# Shaping a minibinder to a DUF2478 domain-containing protein

The surface this binder covers combines a helical face, neighbouring strands and a loop rich in aspartate. It belongs to a DUF2478 domain-containing protein from Ignavibacteriota. The structures, and every effect on binding described here, are computed predictions rather than measurements.

Target sequence: MNKIKIVTGKIKTGKTTRLMRWATSQKNIDGIFQPVIDDKRFVYHIGSRTLKPLETSETENVTSIGKYNFSNQTFAWSQKILSDYAAKNLDWIIVDEIGPLELQGKGLEPVISKLLSERENIHSKILCVVRDSILEKFIEHYGLQNDYEIFELKE

Starting binder, 67 residues: MVENITDEELEEIMEEISSSNLSDEEKKEKYQKLFAELEDDSGISKKVFLKLLWKFLSAEEKYKKEQ

Here is the predicted structure of the unmutated complex.
């Protein structure tokens, strides 16, 4: 059974909401989501029931993508959360979303690389949300050829 | 004010909102208010709290589709 599960699809297809619905029925699950609320991106951590803004109007201590600024403080918080999971006995670890920033070594990196590299040494399945436009690059970047499964969410 | 609401009581409230004749915008607002009132010091499990967030986001998605 492959440890890496990938939820993929196009932008704004409701992937995060459908994954949240699925997650409400799972035991021993933790991780992060990136919901969009009132057109702004947040990070939600299941275990602490904490929601923090990722998008910000601040111009300092940010990572910029086009017209958007993302809080480095929120990224650091998210990285600390994920860094603890290899030592926990979780059935599922949710990482929503891994995107172009992470492929450039930014955003949630280096924690994603470390977590995925340890996949054979942990009990947990790791469920990654990845846009279809970068799926092939994601697989190549993390060396997951023939070591992943596409995870289908019901409507 | 939160008064030691239980998981079961919150799920009942969410079901009342979900099954109501309120508009999707009104449902979104009610879920959002519950989320804000319960953020700290609640005894609500992470599973039920995630369900509240899911309900809130689902209502927002429906409202946006109607615009």
């Amino acid at each position: 059974m492959n440890k890496i599960k990938i939820v993929t699809g196009k932008i704004k297809t409701g992937k995060t909401t459908r994954l949240m619905r699925w997650a409400t029925s799972q035991k021993n699950i933790d991780g992060i989501f990136q919901p969009v609320i009132d057109d702004k991106r947040f990070v939600y951590h299941i275990g602490s029931r904490t929601l923090k803004p990722l998008e910000t109007s601040e111009t300092e201590n940010v990572t910029s993508i086009g017209k958007y600024n993302f809080s480095n403080q929120t990224f650091a918080w998210s990285q600390k959360i994920l860094s603890d999971y290899a030592a926990k006995n979780l059935d599922w670890i949710i990482v929503d979303e891994i995107g172009p920033l992470e492929l450039q070594g930014k955003g949630l990196e280096p924690v994603i690389s470390k977590l995925l590299s340890e996949r054979e040494n942990i009990h947990s399945k790791i469920l990654c949300v990845v846009r279809d436009s970068i799926l092939e690059k994601f697989i190549e970047h993390y060396g997951l050829q023939n070591d992943y499964e596409i995870f289908e969410l019901k409507e | 004010m939160v008064e030691n609401i239980t998981d079961e009581e919150l799920e009942e409230i969410m079901e009342e909102i979900s099954s109501s004749n309120l508009s999707d915008e009104e449902k979104k607002e009610k879920y959002q208010k519950l989320f804000a009132e319960l953020e700290d010091d609640s005894g609500i499990s992470k599973k039920v709290f995630l369900k509240l967030l899911w309900k809130f986001l689902s209502a927002e998605e429906k409202y946006k589709k109607e615009q």

Target M20, F33, Y44 and I46 form a largely nonpolar patch, with R49 nearby and D38 and D39 on the acidic loop. The binder meets this surface with its second and third helices and the loop joining them. Each mutant is compared with the working design, the best so far. Swaps always refer to the binder, and target residues are identified as such.

## 1. F49->S

Calculations indicate that F49->S favors complex formation. The phenylalanine, in helix 3, rests against target R49. Serine keeps that contact and adds a hydrogen bond to target Y44, while binder D40 gains a backbone hydrogen bond to target R49. These polar links plausibly repay the loss of the ring. The mutant becomes the working design.

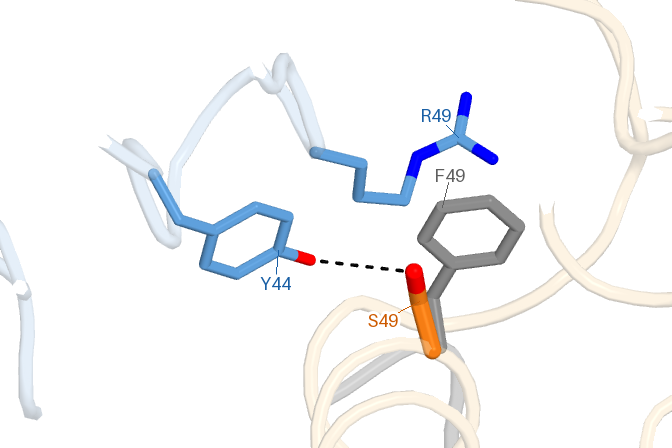
F49->S beside target Y44 and R49, with the old side chain gray, the new one orange and target residues blue. The close-ups each come from a single predicted structure, whose polar contacts are dashed; the discussion ignores those that don't recur across predictions.

## 2. Q32->K and E60->Q

Checked computationally, Q32->K with E60->Q looks like an upgrade. Q32, in helix 2, only grazes the acidic loop, whereas lysine forms a salt bridge with target D38. E60, in helix 3, holds a negative charge near that same aspartate. Glutamine removes the charge, keeps the hydrogen bond to the target D38 backbone and adds one to the target V36 backbone. Both swaps suit an acidic surface, though their shares cannot be separated. Both are carried forward.

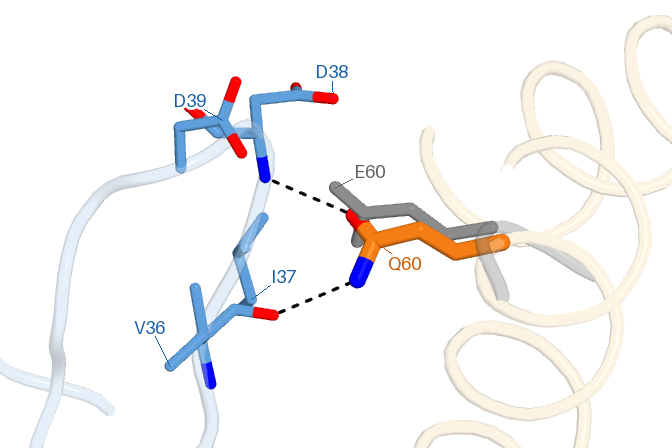
E60->Q beside target V36, I37, D38 and D39.

## 3. L53->Q and F56->T

If we introduce L53->Q and F56->T, we expect much looser binding. In helix 3, L53 lies against target M20 and Y44, and F56 against target I37. The mutant cannot be placed reliably on the target, so its contacts are unknown. Making both nonpolar side chains polar probably weakens the hydrophobic face. Neither swap is kept.

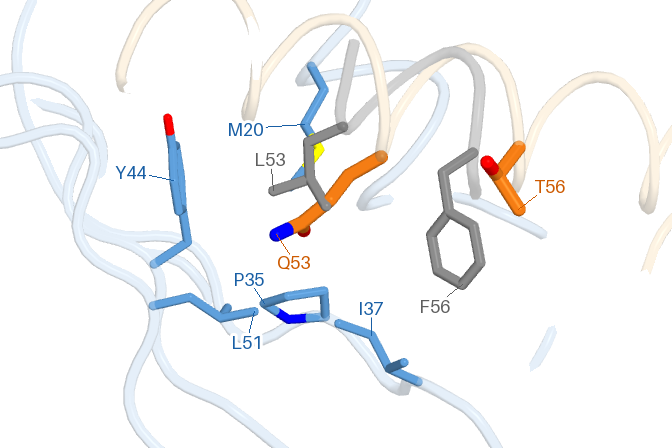
L53->Q and F56->T laid onto the earlier pose, with target M20, P35, I37, Y44 and L51.

## 4. S49->Y and L53->P

S49->Y and L53->P, placed in the working design, shift predicted binding sharply for the worse. Again no trustworthy arrangement emerges. Tyrosine replaces the small hydrogen-bond partner of target Y44 with a bulky ring. Proline removes the leucine that meets target M20 and, lacking a backbone NH, may distort helix 3. The pair is discarded.

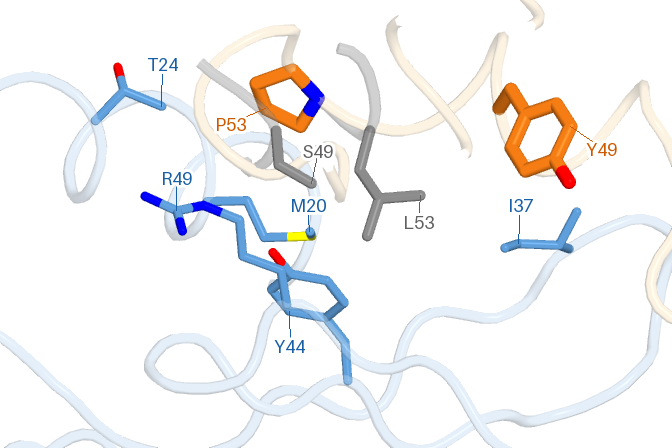
L53->P and S49->Y with target M20, T24, I37, Y44 and R49.

## 5. I44->D and L53->E

Following I44->D and L53->E, the target is predicted to be bound far less well. I44, in the connecting loop, makes a backbone hydrogen bond to target R49; the mutant's own position is too uncertain to interpret. Burying a glutamate against target M20 and Y44 would be costly. Every replacement of L53 has fared badly, which suggests a need for a nonpolar side chain, although each came with a second swap. The working design stands.

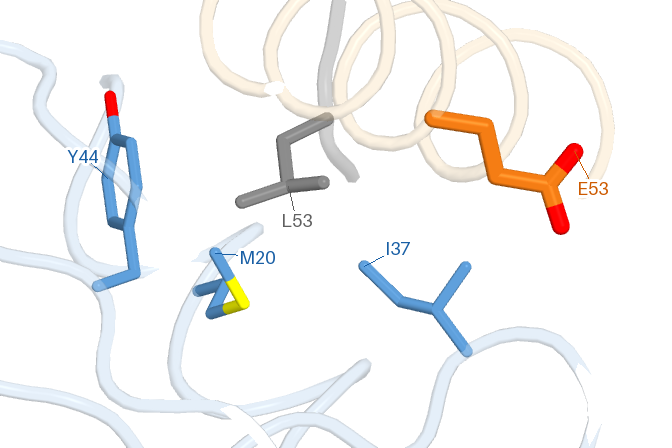
L53->E with target M20, I37 and Y44.

## 6. W54->K and F56->M

Calculations indicate that W54->K with F56->M strongly disfavors complex formation. W54, in helix 3, spreads over target T17 and R21. Lysine touches target M20 and R21 instead, bringing positive charge near an arginine, and methionine scarcely reaches target I37. The binder shifts, and its D40 and S42 lose their hydrogen bonds to target R49. Flexible chains appear to be poor substitutes for this pair of rings, and both swaps are dropped.

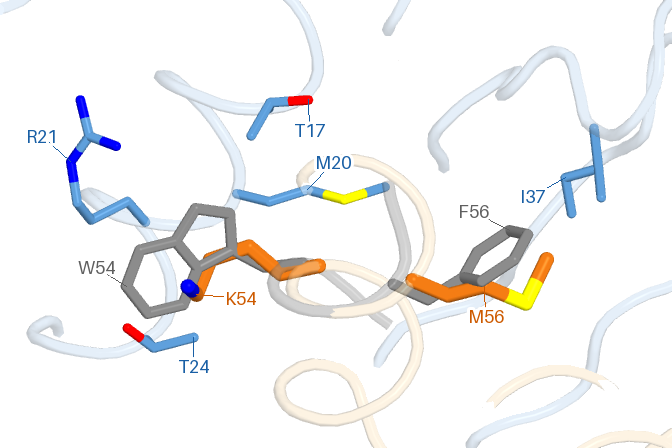
W54->K and F56->M with target T17, M20, R21, T24 and I37.

## 7. S45->D and K64->R

Modelled together, S45->D and K64->R look like a major downgrade. S45, in the connecting loop, only brushes target R49, while aspartate forms a salt bridge with target K52. However, arginine fails to keep the bridge from K64, in helix 3, to target D39, and binder K28 and K32 lose theirs to target D38. The new pairing seems not to compensate for releasing the acidic loop. Neither swap is retained.

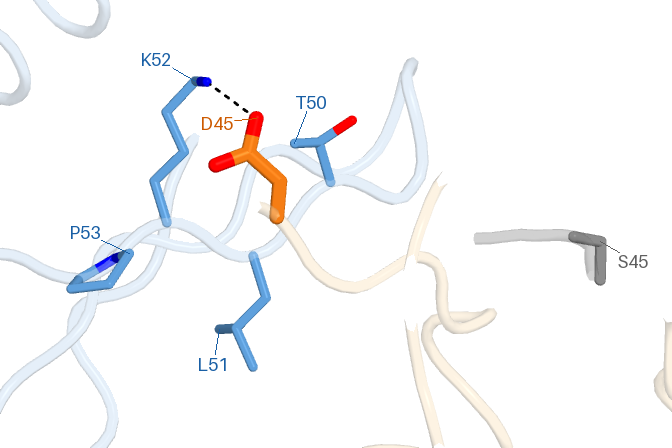
S45->D with target T50, L51, K52 and P53, the old binder laid onto the new pose.

## 8. L50->A and W54->Y

If we make L50->A and W54->Y, the prediction is much weaker binding. L50, in helix 3, nestles among target M20, A23, T24, F33 and Y44. Alanine reaches only the tyrosine, probably leaving the patch underfilled. The new Y54 retains target R21 and picks up M20 and T24, but gives up T17. Either swap could contribute, and the working design is unchanged.

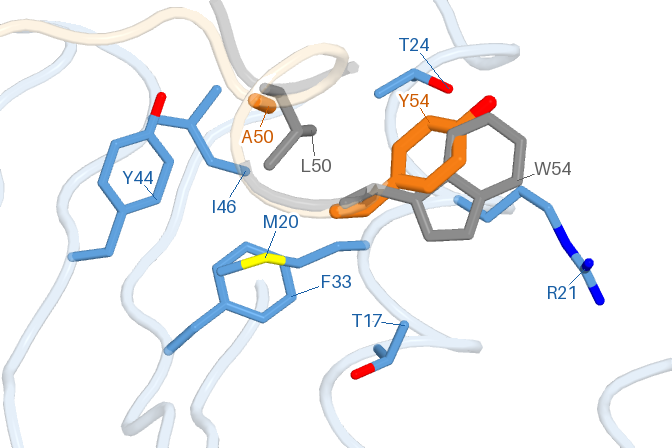
L50->A and W54->Y with target T17, M20, R21, T24, F33, Y44 and I46.

## 9. S42->T and K51->S

Added to the working design, S42->T and K51->S move computed binding steeply downward. S42, in the connecting loop, hydrogen-bonds to target R49, but threonine makes no consistent contact. Position 51, in helix 3, only skims target T24 in either form. Binder D40 also loses its bond to target R49, and binder K28 its bridge to target D38. Threonine's extra methyl group may disturb the loop's fit. The pair is set aside.

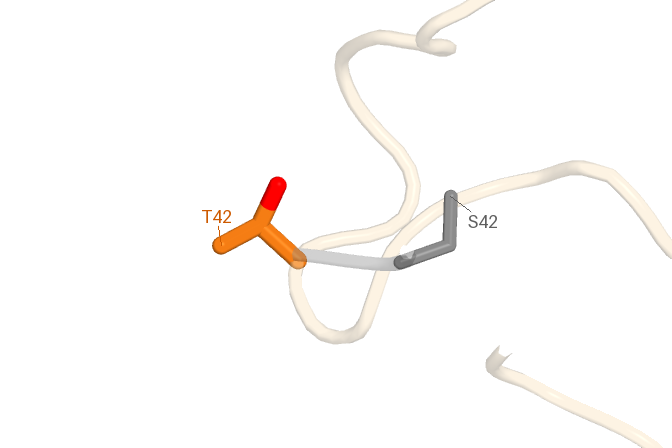
S42->T, the old binder laid onto the new pose, with no target residue close enough to draw.

## 10. E39->D and L50->W

After E39->D and L50->W, the target is expected to be held far more weakly. Shortening E39, in the connecting loop, removes a marginal contact with target R49. Tryptophan reaches target I29 and I46 but loses leucine's contacts with target M20 and F33, and the binder moves. Taken with the alanine mutant, this suggests a site sized for leucine, though neither swap at position 50 was tested alone. L50 and E39 stay.

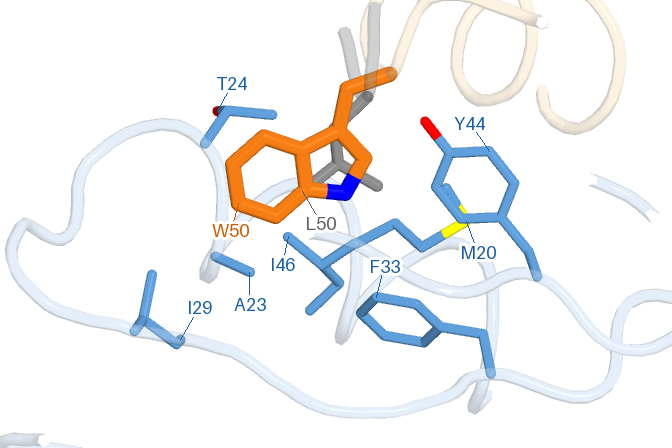
L50->W with target M20, A23, T24, I29, F33, Y44 and I46.

## 11. F35->H and I44->R

The calculations show F35->H with I44->R strongly disfavoring the complex. F35, in helix 2, leans on target Y44 and L51; histidine meets target I37 and D38 instead. Arginine at 44 loses the backbone bond to target R49, perhaps repelled by its like charge. The binder is displaced, and its K28 and K32 part from target D38. Neither swap goes forward.

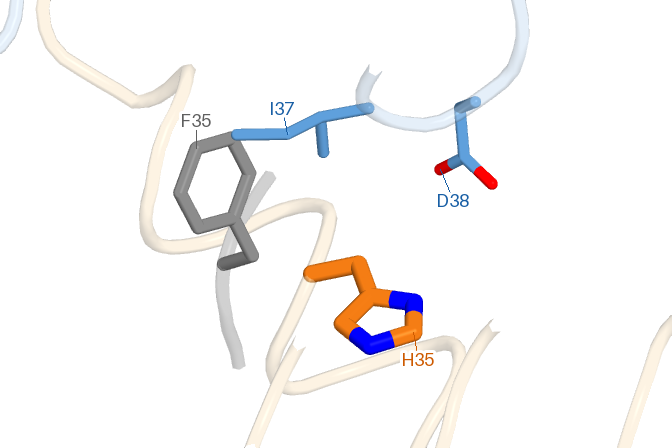
F35->H with target I37 and D38, the old binder laid onto the new pose.

## 12. K46->G

Tested computationally, K46->G looks like a severe downgrade. K46, early in helix 3, touches target I46 and hydrogen-bonds to the target I29 backbone. Glycine can do neither with a side chain, and forms a backbone-to-backbone bond with target L51 as the binder slips. Binder D40 and S42 lose target R49. In this sequence, lysine appears to help hold the binder in position, and it is retained.

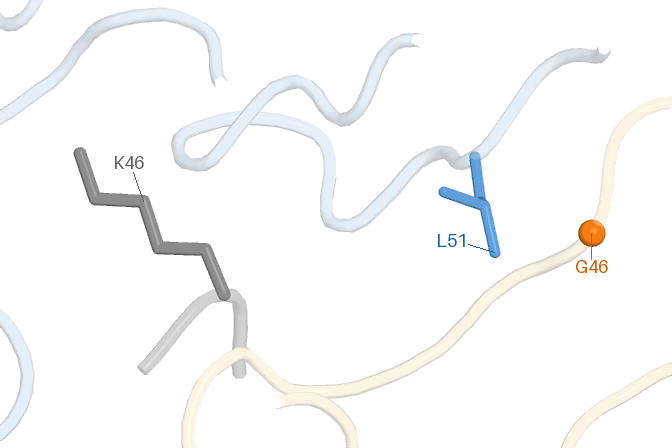
K46->G with target L51, the old binder laid onto the new pose.

## 13. K46->G and S49->F

If we combine K46->G with S49->F, we see tighter predicted binding. Glycine now makes a backbone hydrogen bond to target Y44, phenylalanine lies against target Y44 and R49, and binder E39 and S42 gain backbone bonds to target R49.

This differs from the previous mutant only at position 49, so phenylalanine is what rescues the glycine. Yet serine was preferred while K46 was present. Perhaps removing the lysine lets the ring settle against the tyrosine and steady the binder. The two positions must be judged together, and this mutant becomes the working design.

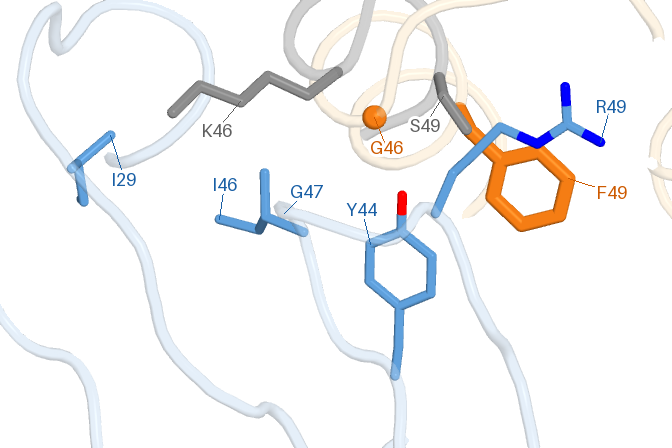
K46->G and S49->F with target I29, Y44, I46, G47 and R49.

## 14. F49->Q

F49->Q, placed in the new working design, shifts predicted binding unfavorably. Glutamine still touches target Y44 and R49 and even adds a hydrogen bond to the tyrosine. However, binder E39 and I44 each lose a contact with target R49, and binder F35 leaves target I37. Alongside G46, a rigid ring seems to support the interface better than either polar residue tried. F49 stays.

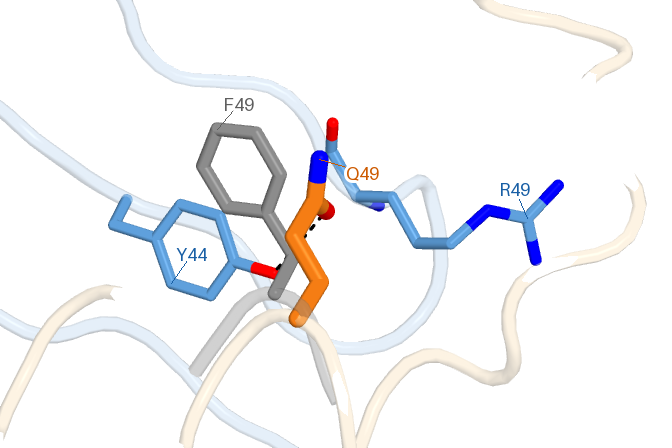
F49->Q with target Y44 and R49.

## 15. F56->T and K64->Y

Following F56->T and K64->Y, the target is predicted to be bound less well. Threonine does not maintain the contact with target I37, and uncharged tyrosine cannot form the salt bridge to target D39. The penalty is milder than when F56->T accompanied L53->Q, which hints that L53 mattered there, although the backgrounds differ. Neither swap is kept.

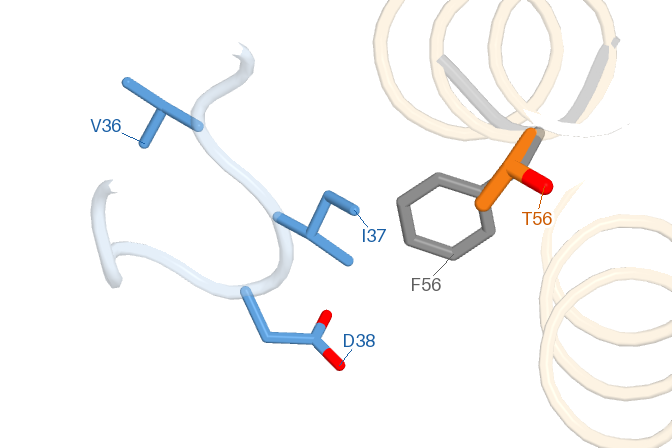
F56->T with target V36, I37 and D38.

## 16. F35->I

Calculations indicate that F35->I is roughly neutral toward complex formation. Phenylalanine contacts target I37 and L51, whereas isoleucine only grazes the latter. Binder L38 gains a backbone bond to target R49 as binder S42 loses one. The ring at position 35 thus appears dispensable here, but with no gain the working design stays as it is.

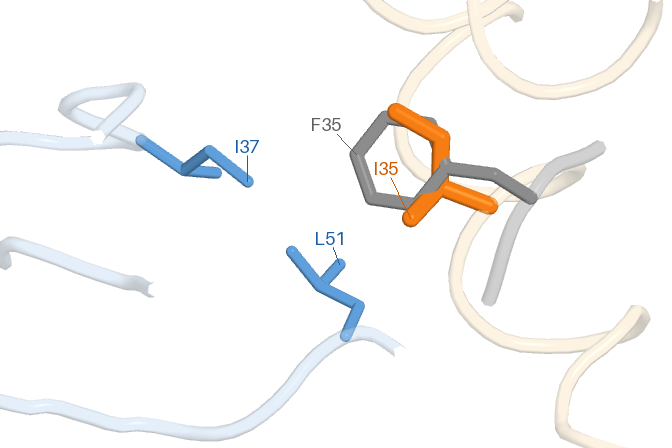
F35->I with target I37 and L51.

## What the target wants from a binder

The best design is mutant 13, which differs from the start by Q32->K, K46->G and E60->Q. Its modelled interface is confident, and its predicted binding is far better than that of the starting binder.

Final sequence: MVENITDEELEEIMEEISSSNLSDEEKKEKYKKLFAELEDDSGISGKVFLKLLWKFLSAQEKYKKEQ

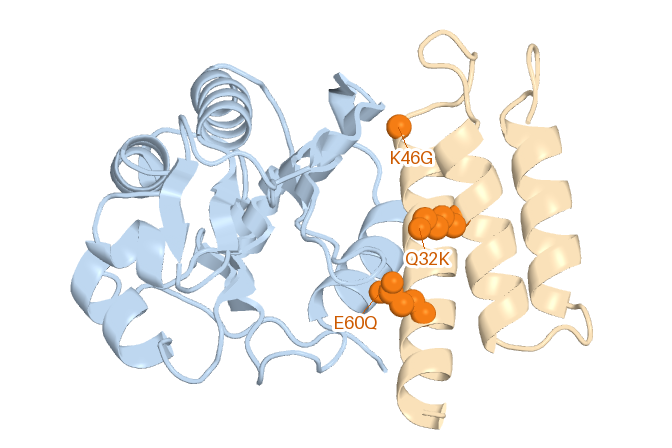
The final complex, target pale blue and binder pale orange, with side chains that differ from the start as orange spheres.

The predictions favor a nonpolar face on helix 3: leucines at 50 and 53 against target M20 and Y44, supported by L57, with W54 over target T17 and R21 and F56 on target I37. At the target's acidic loop, they favor lysines at 28, 32 and 64 and a neutral hydrogen-bond donor at 60. Around target R49, they favor an intact connecting loop, including S42 and I44, with G46 paired with F49. Position 35 tolerates isoleucine as well as phenylalanine.

Judging largely from paired swaps, the predictions argue against polar residues or proline at 53, much smaller or larger residues at 50, and new contacts gained at the expense of target D38, D39 or R49. They also disfavor glycine at 46 without the supporting ring at 49.